Interviewer: The target is Carrier domain-containing protein: MASDRDELINQLTEFIQERLLAEPDAQGIAPDTPLLEWGILTSINTAQLLTFIRDELGTNIPPTELTGTNFQNLDSITDLLLSLRTPAH

The starting nanobody is: QLQLVESGGGLVQAGGSMRLSCAASGTISDYSVGWHRQAPGKQRELVAKILIPFIDYDDSVKGRFTISRDNTKNTVYLQMNSLKVEDTAVYYCAAYLPYFGGEEYWGQGTQVTVSS

Folding the sequences together gives this model.
Amino acid sequence: MASDRDELINQLTEFIQERLLAEPDAQGIAPDTPLLEWGILTSINTAQLLTFIRDELGTNIPPTELTGTNFQNLDSITDLLLSLRTPAH
Amino acid sequence: QLQLVESGGGLVQAGGSMRLSCAASGTISDYSVGWHRQAPGKQRELVAKILIPFIDYDDSVKGRFTISRDNTKNTVYLQMNSLKVEDTAVYYCAAYLPYFGGEEYWGQGTQVTVSS
Repeated sequence: MASDRDELINQLTEFIQERLLAEPDAQGIAPDTPLLEWGILTSINTAQLLTFIRDELGTNIPPTELTGTNFQNLDSITDLLLSLRTPAH
Repeated sequence: QLQLVESGGGLVQAGGSMRLSCAASGTISDYSVGWHRQAPGKQRELVAKILIPFIDYDDSVKGRFTISRDNTKNTVYLQMNSLKVEDTAVYYCAAYLPYFGGEEYWGQGTQVTVSS
């Protein structure tokens, strides 16, 4: 069974490969692929990613968490999303 | 071939403020642009960087320094408030194109001296 973390990584990987890169390529991206350093995330497709996260994954990322450290790869993005999923009071 | 020119450095008393500018010769919207500093006898260290929408700060400057970008002027700023003597360094502007074989450009540096 996939964990919540694995499910998030799979959803993000699929989104980036299929909707942002628009290239059905067999190599794909890995959880540690440097998204910012390799130019995979640009200003335009970052906005699409944030919209996907808000609308389809249900998470609003506070502006203070929009850092290169948090968005450098899928592992860091997933860790951020998990940390933001706190119970409402 | 991007050229970067820093300005705004100088002497300031502790607790004071100073704004550094980094003017680029061309469009910087796709570049990661940052400020680095090097104090005497120390290694160059990243202070702040911006690749919209992402902004990162070194912990020693959080809450005191603010990086910003004006794309219409191809200029990146570093607003430095509540300056401390340990902020004394040569400050360098650097731009990096985030992609395979990405080019890295550096300015000449500007001296910032904070006196007590």

Designer: Every structure and binding effect we discuss is computed, not measured.

Interviewer: Numbering sequentially along each chain, the first trial changes the binder's Asp56 to Lys, in the CDR2 loop. What happens?

Designer: It scores below the start, which remains the working design. The mutation reverses a charge, but neither version is placed reliably on the target, so contacts cannot explain the loss.

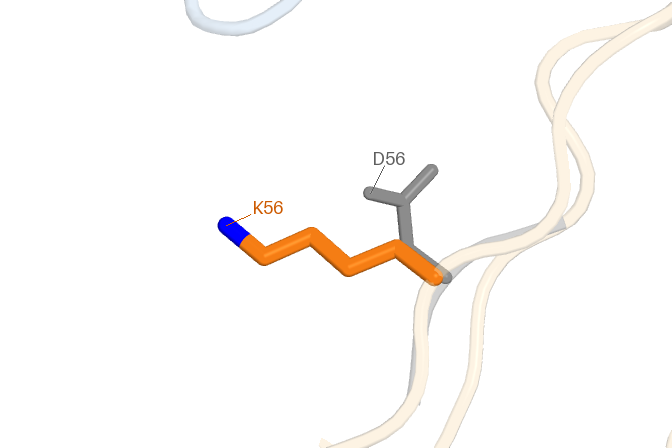
Asp56 to Lys, with the old binder overlaid on the new pose, has no target residue near enough to draw; close-ups show old side chains gray, new ones orange and target residues blue. Each close-up shows one of several predicted models, with close polar atoms joined by dashes; a bond that most other predictions lack is treated as absent in the text.

Interviewer: What about Leu51 to Val, also in CDR2?

Designer: Predicted binding is weaker. Valine is hydrophobic too, but shorter. Reach may matter, though the binding geometry is uncertain with either residue.

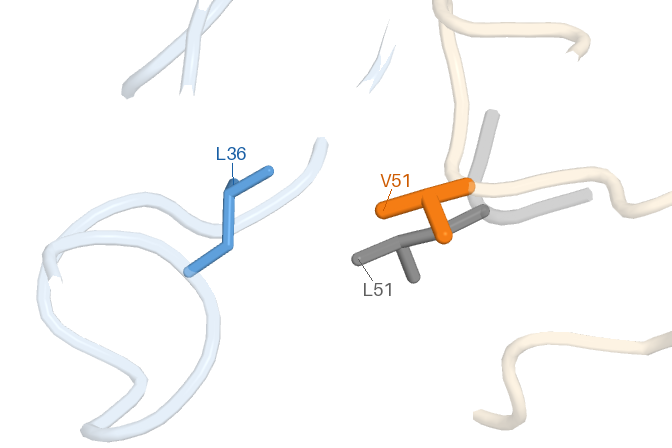
Leu51 to Val, with the target's Leu36.

Interviewer: And Phe54 to Asp, in the same loop?

Designer: The calculation disfavors it. A large aromatic ring gives way to a small, charged group. Lost hydrophobic surface is a plausible cause, but there is no dependable pose to check.

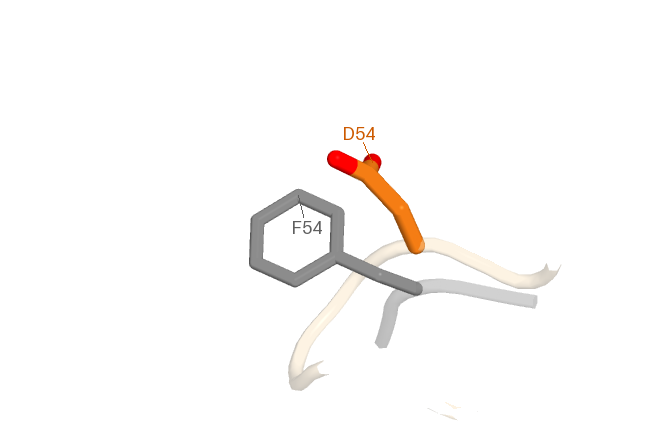
Phe54 to Asp, with the old binder overlaid on the new pose and no target residue close enough to show.

Interviewer: In CDR3, how does Phe100 to Pro fare?

Designer: It scores about level, so Phe stays. Proline removes the aromatic ring and restricts the backbone, and the binder's placement remains unresolved.

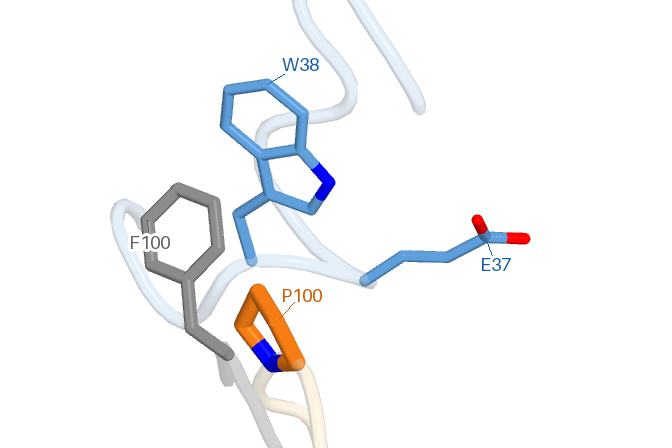
Phe100 to Pro, with the target's Glu37 and Trp38.

Interviewer: And Phe100 to Gly?

Designer: The prediction is essentially unchanged. Glycine removes the side chain and frees the backbone. In this design, which has no settled pose, the ring appears to add little.

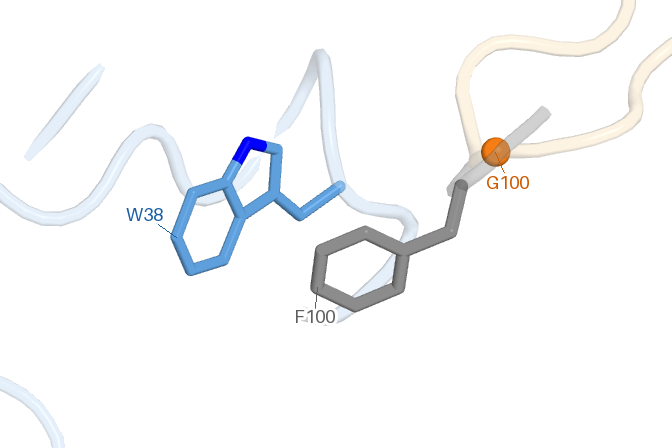
Phe100 to Gly, with the target's Trp38.

Interviewer: Back in CDR2, what does Ile52 to Met do?

Designer: It roughly ties in the prediction and is not kept. A branched hydrophobic side chain becomes a flexible one, and neither yields a trustworthy complex.

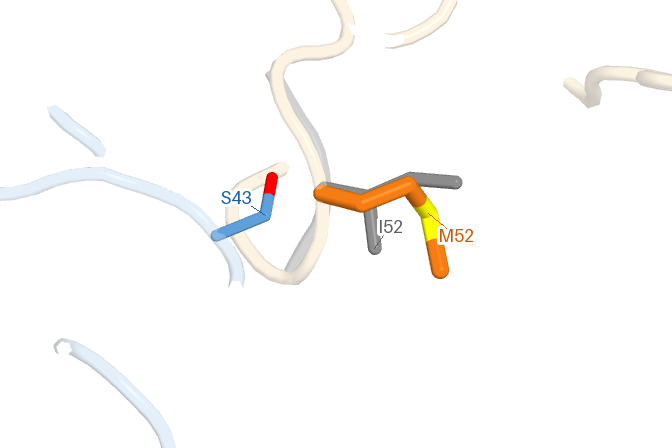
Ile52 to Met, with the target's Ser43.

Interviewer: How about Ile55 to Thr, further along that loop?

Designer: That variant is less likely to bind, by the model. Threonine keeps the branching but is smaller and polar. With both poses uncertain, I cannot tie the loss to a contact.

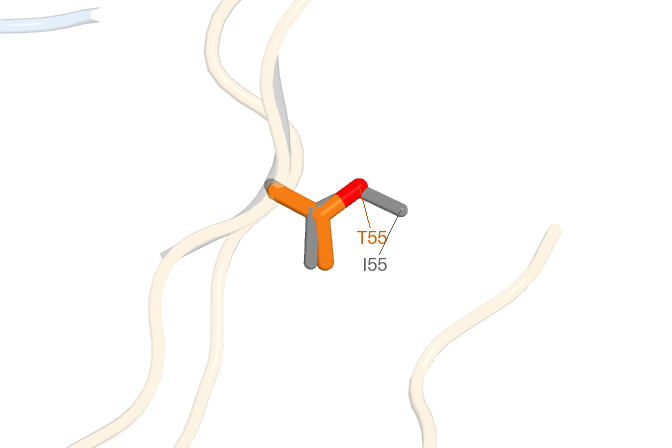
Ile55 to Thr, with the old binder overlaid on the new pose and no target residue within drawing range.

Interviewer: What happens with Asp56 to Gly?

Designer: It comes out behind in the prediction. Removing the negative charge and reversing it both hurt, which suggests the carboxylate is useful, although no reliable pose shows how.

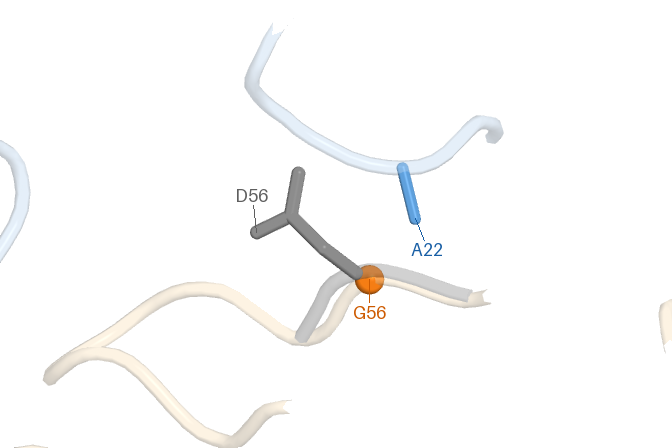
Asp56 to Gly, with the old binder overlaid on the new pose and the target's Ala22 drawn.

Interviewer: And Ser32 to Gln, in CDR1?

Designer: It scores below the working design, which is still the start. The longer polar side chain may fit poorly, but the structures are too uncertain to say.

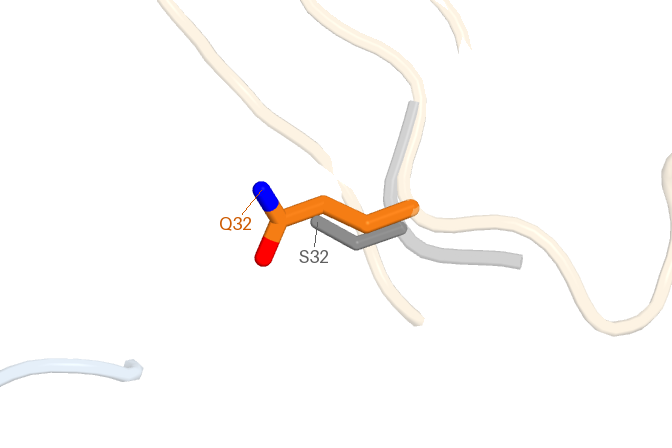
Ser32 to Gln, with no target residue near enough to draw.

Interviewer: What about Tyr99 to Leu, in CDR3?

Designer: Predicted binding is about the same, so Tyr stays. Exchanging an aromatic side chain for an aliphatic one leaves the binder without a clear place on the target.

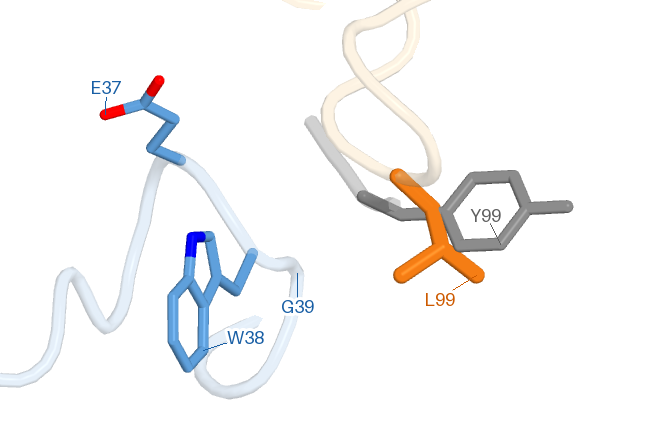
Tyr99 to Leu, with the target's Glu37, Trp38 and Gly39.

Interviewer: How does Pro53 to Ile fare, in CDR2?

Designer: It comes out ahead in the prediction and becomes the working design. The binder now has a well-defined pose, with Ile53 resting against Thr46 on a target helix. Isoleucine offers hydrophobic surface that could suit threonine's methyl group. Removing proline may also let the loop adopt a better shape, and this mutation cannot separate the two effects.

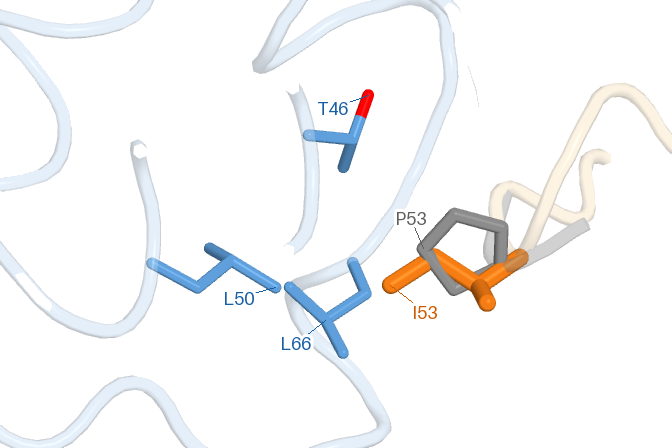
Pro53 to Ile, with the target's Thr46, Leu50 and Leu66.

Interviewer: With Ile53 in place, what does Asp56 to Tyr do?

Designer: Predicted binding is far weaker. Asp56 lies against the target's Thr67 and Gly68, and hydrogen-bonds to the backbone of Gly68 and Thr69 and to the Thr69 side chain. With tyrosine, the pose becomes uncertain again. A compact carboxylate can accept hydrogen bonds from neighboring backbone amides and a hydroxyl, an arrangement the bulky ring probably cannot reproduce.

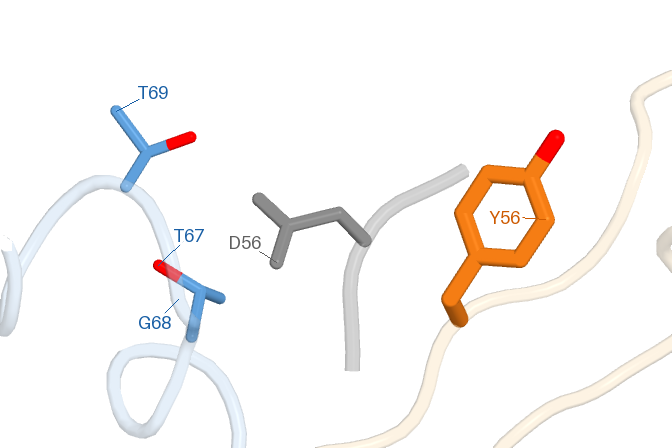
Asp56 to Tyr, with the target's Thr67, Gly68 and Thr69.

Interviewer: And Tyr99 to Arg?

Designer: The calculation favors it, and it is carried forward. Both residues form a backbone-to-backbone hydrogen bond with the target's Glu37, while tyrosine's packing against the target's Trp38 is lost. The contacts therefore do not explain the gain. A positive charge near Glu37 might help, but no salt bridge is seen.

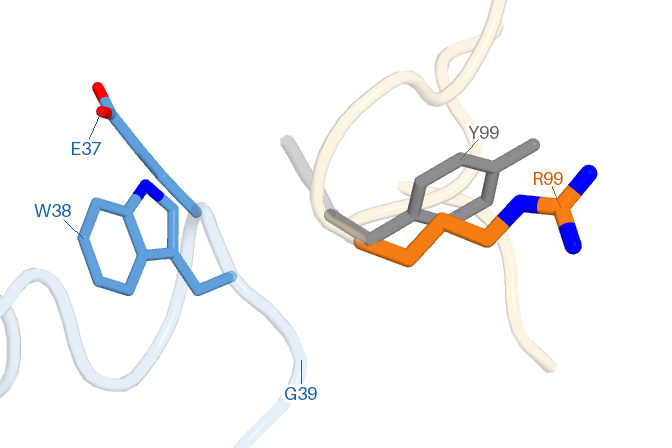
Tyr99 to Arg, with the target's Glu37, Trp38 and Gly39.

Interviewer: What does Phe100 to Pro do in this background?

Designer: It scores above the working design and is kept. Phe100 has no consistent contact with the target, whereas Pro100 sits against the target's Trp38. Proline rings often pair well with aromatic faces. The same mutation was neutral earlier, so its benefit seems to depend on Ile53, Arg99 or both.

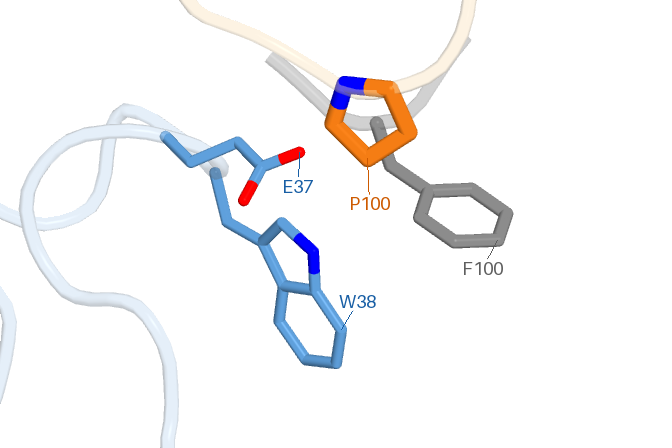
Phe100 to Pro, shown with target residues Glu37 and Trp38.

Interviewer: How about Tyr96 to Arg, also in CDR3?

Designer: By the model, this variant is more likely to bind, so Arg96 joins the working design. Tyrosine makes no lasting target contact, and arginine only grazes the target's Glu37. Attraction between opposite charges could contribute, though so faint a contact is thin evidence.

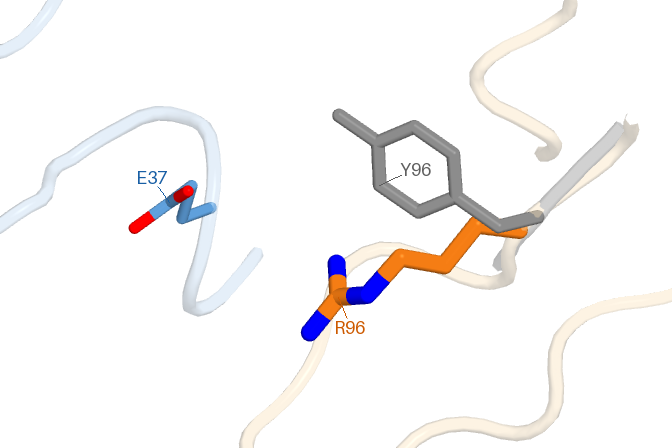
Tyr96 to Arg, with the target's Glu37.

Interviewer: What happens with Phe54 to Ala, in CDR2?

Designer: It falls far behind in the prediction. Phe54 nestles among the target's Leu36, Thr46, Leu66, Thr67 and Phe71, and with alanine the binder loses its defined placement. The ring likely anchors it in this largely hydrophobic pocket, which a methyl group cannot fill. That also fits the earlier loss with aspartate.

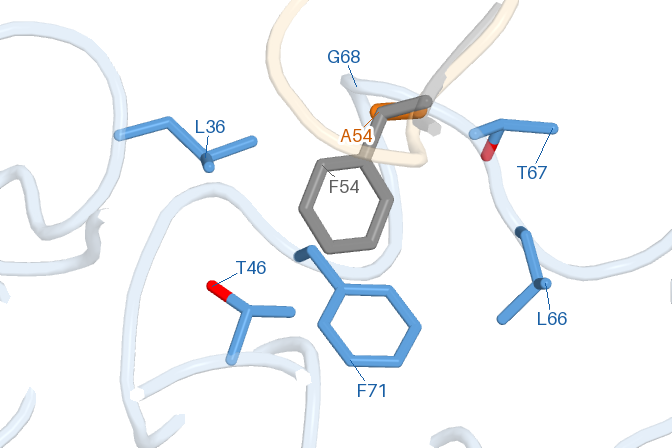
Phe54 to Ala, with target residues including Leu36, Thr46, Leu66, Thr67 and Phe71.

Interviewer: And Ile52 to Asp?

Designer: Predicted binding is weaker, so Ile stays. Isoleucine touches the target's Thr42, Ser43 and Thr46, while aspartate retains only Ser43. These polar residues also present carbon surfaces, which probably suit a nonpolar partner better than a charge. Methionine's earlier tie is compatible with that, though it came without a reliable pose.

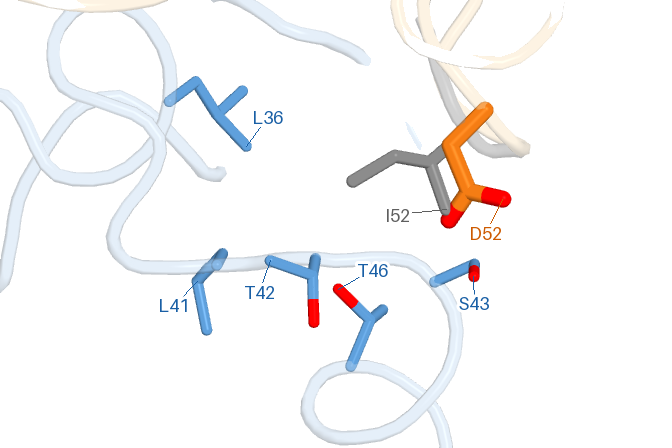
Ile52 to Asp, with target residues including Thr42, Ser43 and Thr46.

Interviewer: In CDR3, what about Pro100 to Trp?

Designer: It is disfavored by the calculation, and Pro remains. Both residues lean on the target's Trp38, so that contact alone does not account for the difference. Proline outscores both Phe and Trp once the pose is defined, perhaps through its compact shape or constrained backbone.

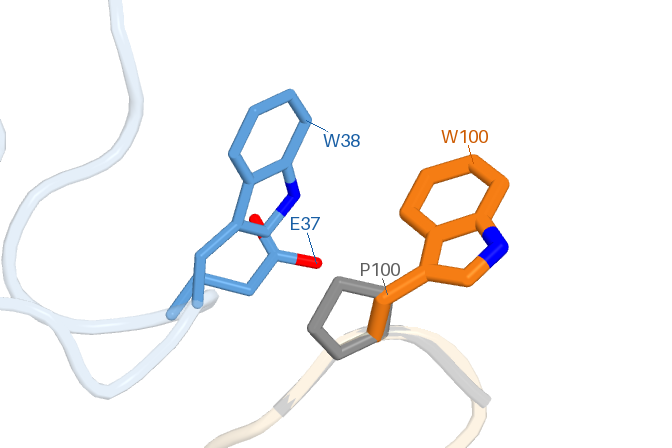
Pro100 to Trp, with the target's Glu37 and Trp38.

Interviewer: How does Pro98 to Asn fare, in the same loop?

Designer: It scores about even and is not adopted. The backbone hydrogen bond to the target's Gly39 backbone persists, so it apparently does not require proline. Elsewhere, the binder's Ile52 loses contact with the target's Thr46, at no clear predicted cost.

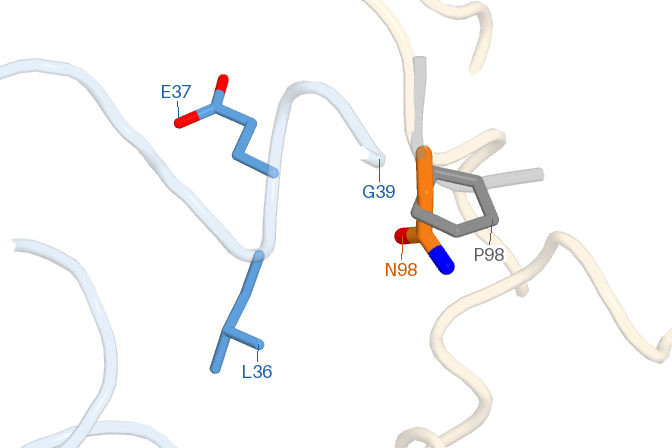
Pro98 to Asn, with the target's Leu36, Glu37 and Gly39.

Interviewer: Which design is best overall?

Designer: The one combining Pro53 to Ile, Tyr96 to Arg, Tyr99 to Arg and Phe100 to Pro. It scores far above the start, and its interface is predicted with confidence. Its sequence is: QLQLVESGGGLVQAGGSMRLSCAASGTISDYSVGWHRQAPGKQRELVAKILIIFIDYDDSVKGRFTISRDNTKNTVYLQMNSLKVEDTAVYYCAARLPRPGGEEYWGQGTQVTVSS

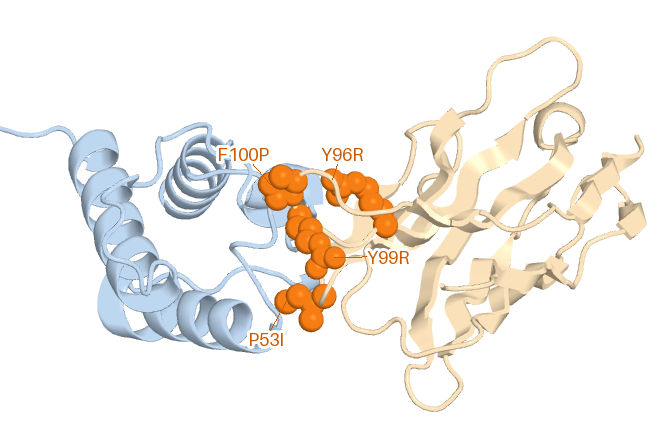
The whole final complex, with the target pale blue, the binder pale orange and side chains that differ from the start as orange spheres.

Interviewer: So what does this target want from a binder?

Designer: The predictions favor an interface built on CDR2, with an aromatic ring at 54 for the hydrophobic pocket and aspartate at 56 for hydrogen bonds to the target's Gly68 and Thr69. Around them, they favor hydrophobic side chains: Leu51 against the target's Leu36, Ile52 and Ile53 against its Thr46, and Ile55, whose backbone pairs with that of the target's Leu66.

In CDR3, positions 98 and 99 supply backbone hydrogen bonds to the target's Gly39 and Glu37, and 98 accepts Pro or Asn. The calculation prefers proline at 100 against the target's Trp38, and arginine at 96 and 99, possibly for its charge.

Above all, the predictions argue against giving up Phe54 or Asp56. They also disfavor Asp at 52, Pro at 53 and large aromatics at 100, along with Val at 51, Thr at 55 and Gln at 32, though those three were compared only without a reliable pose.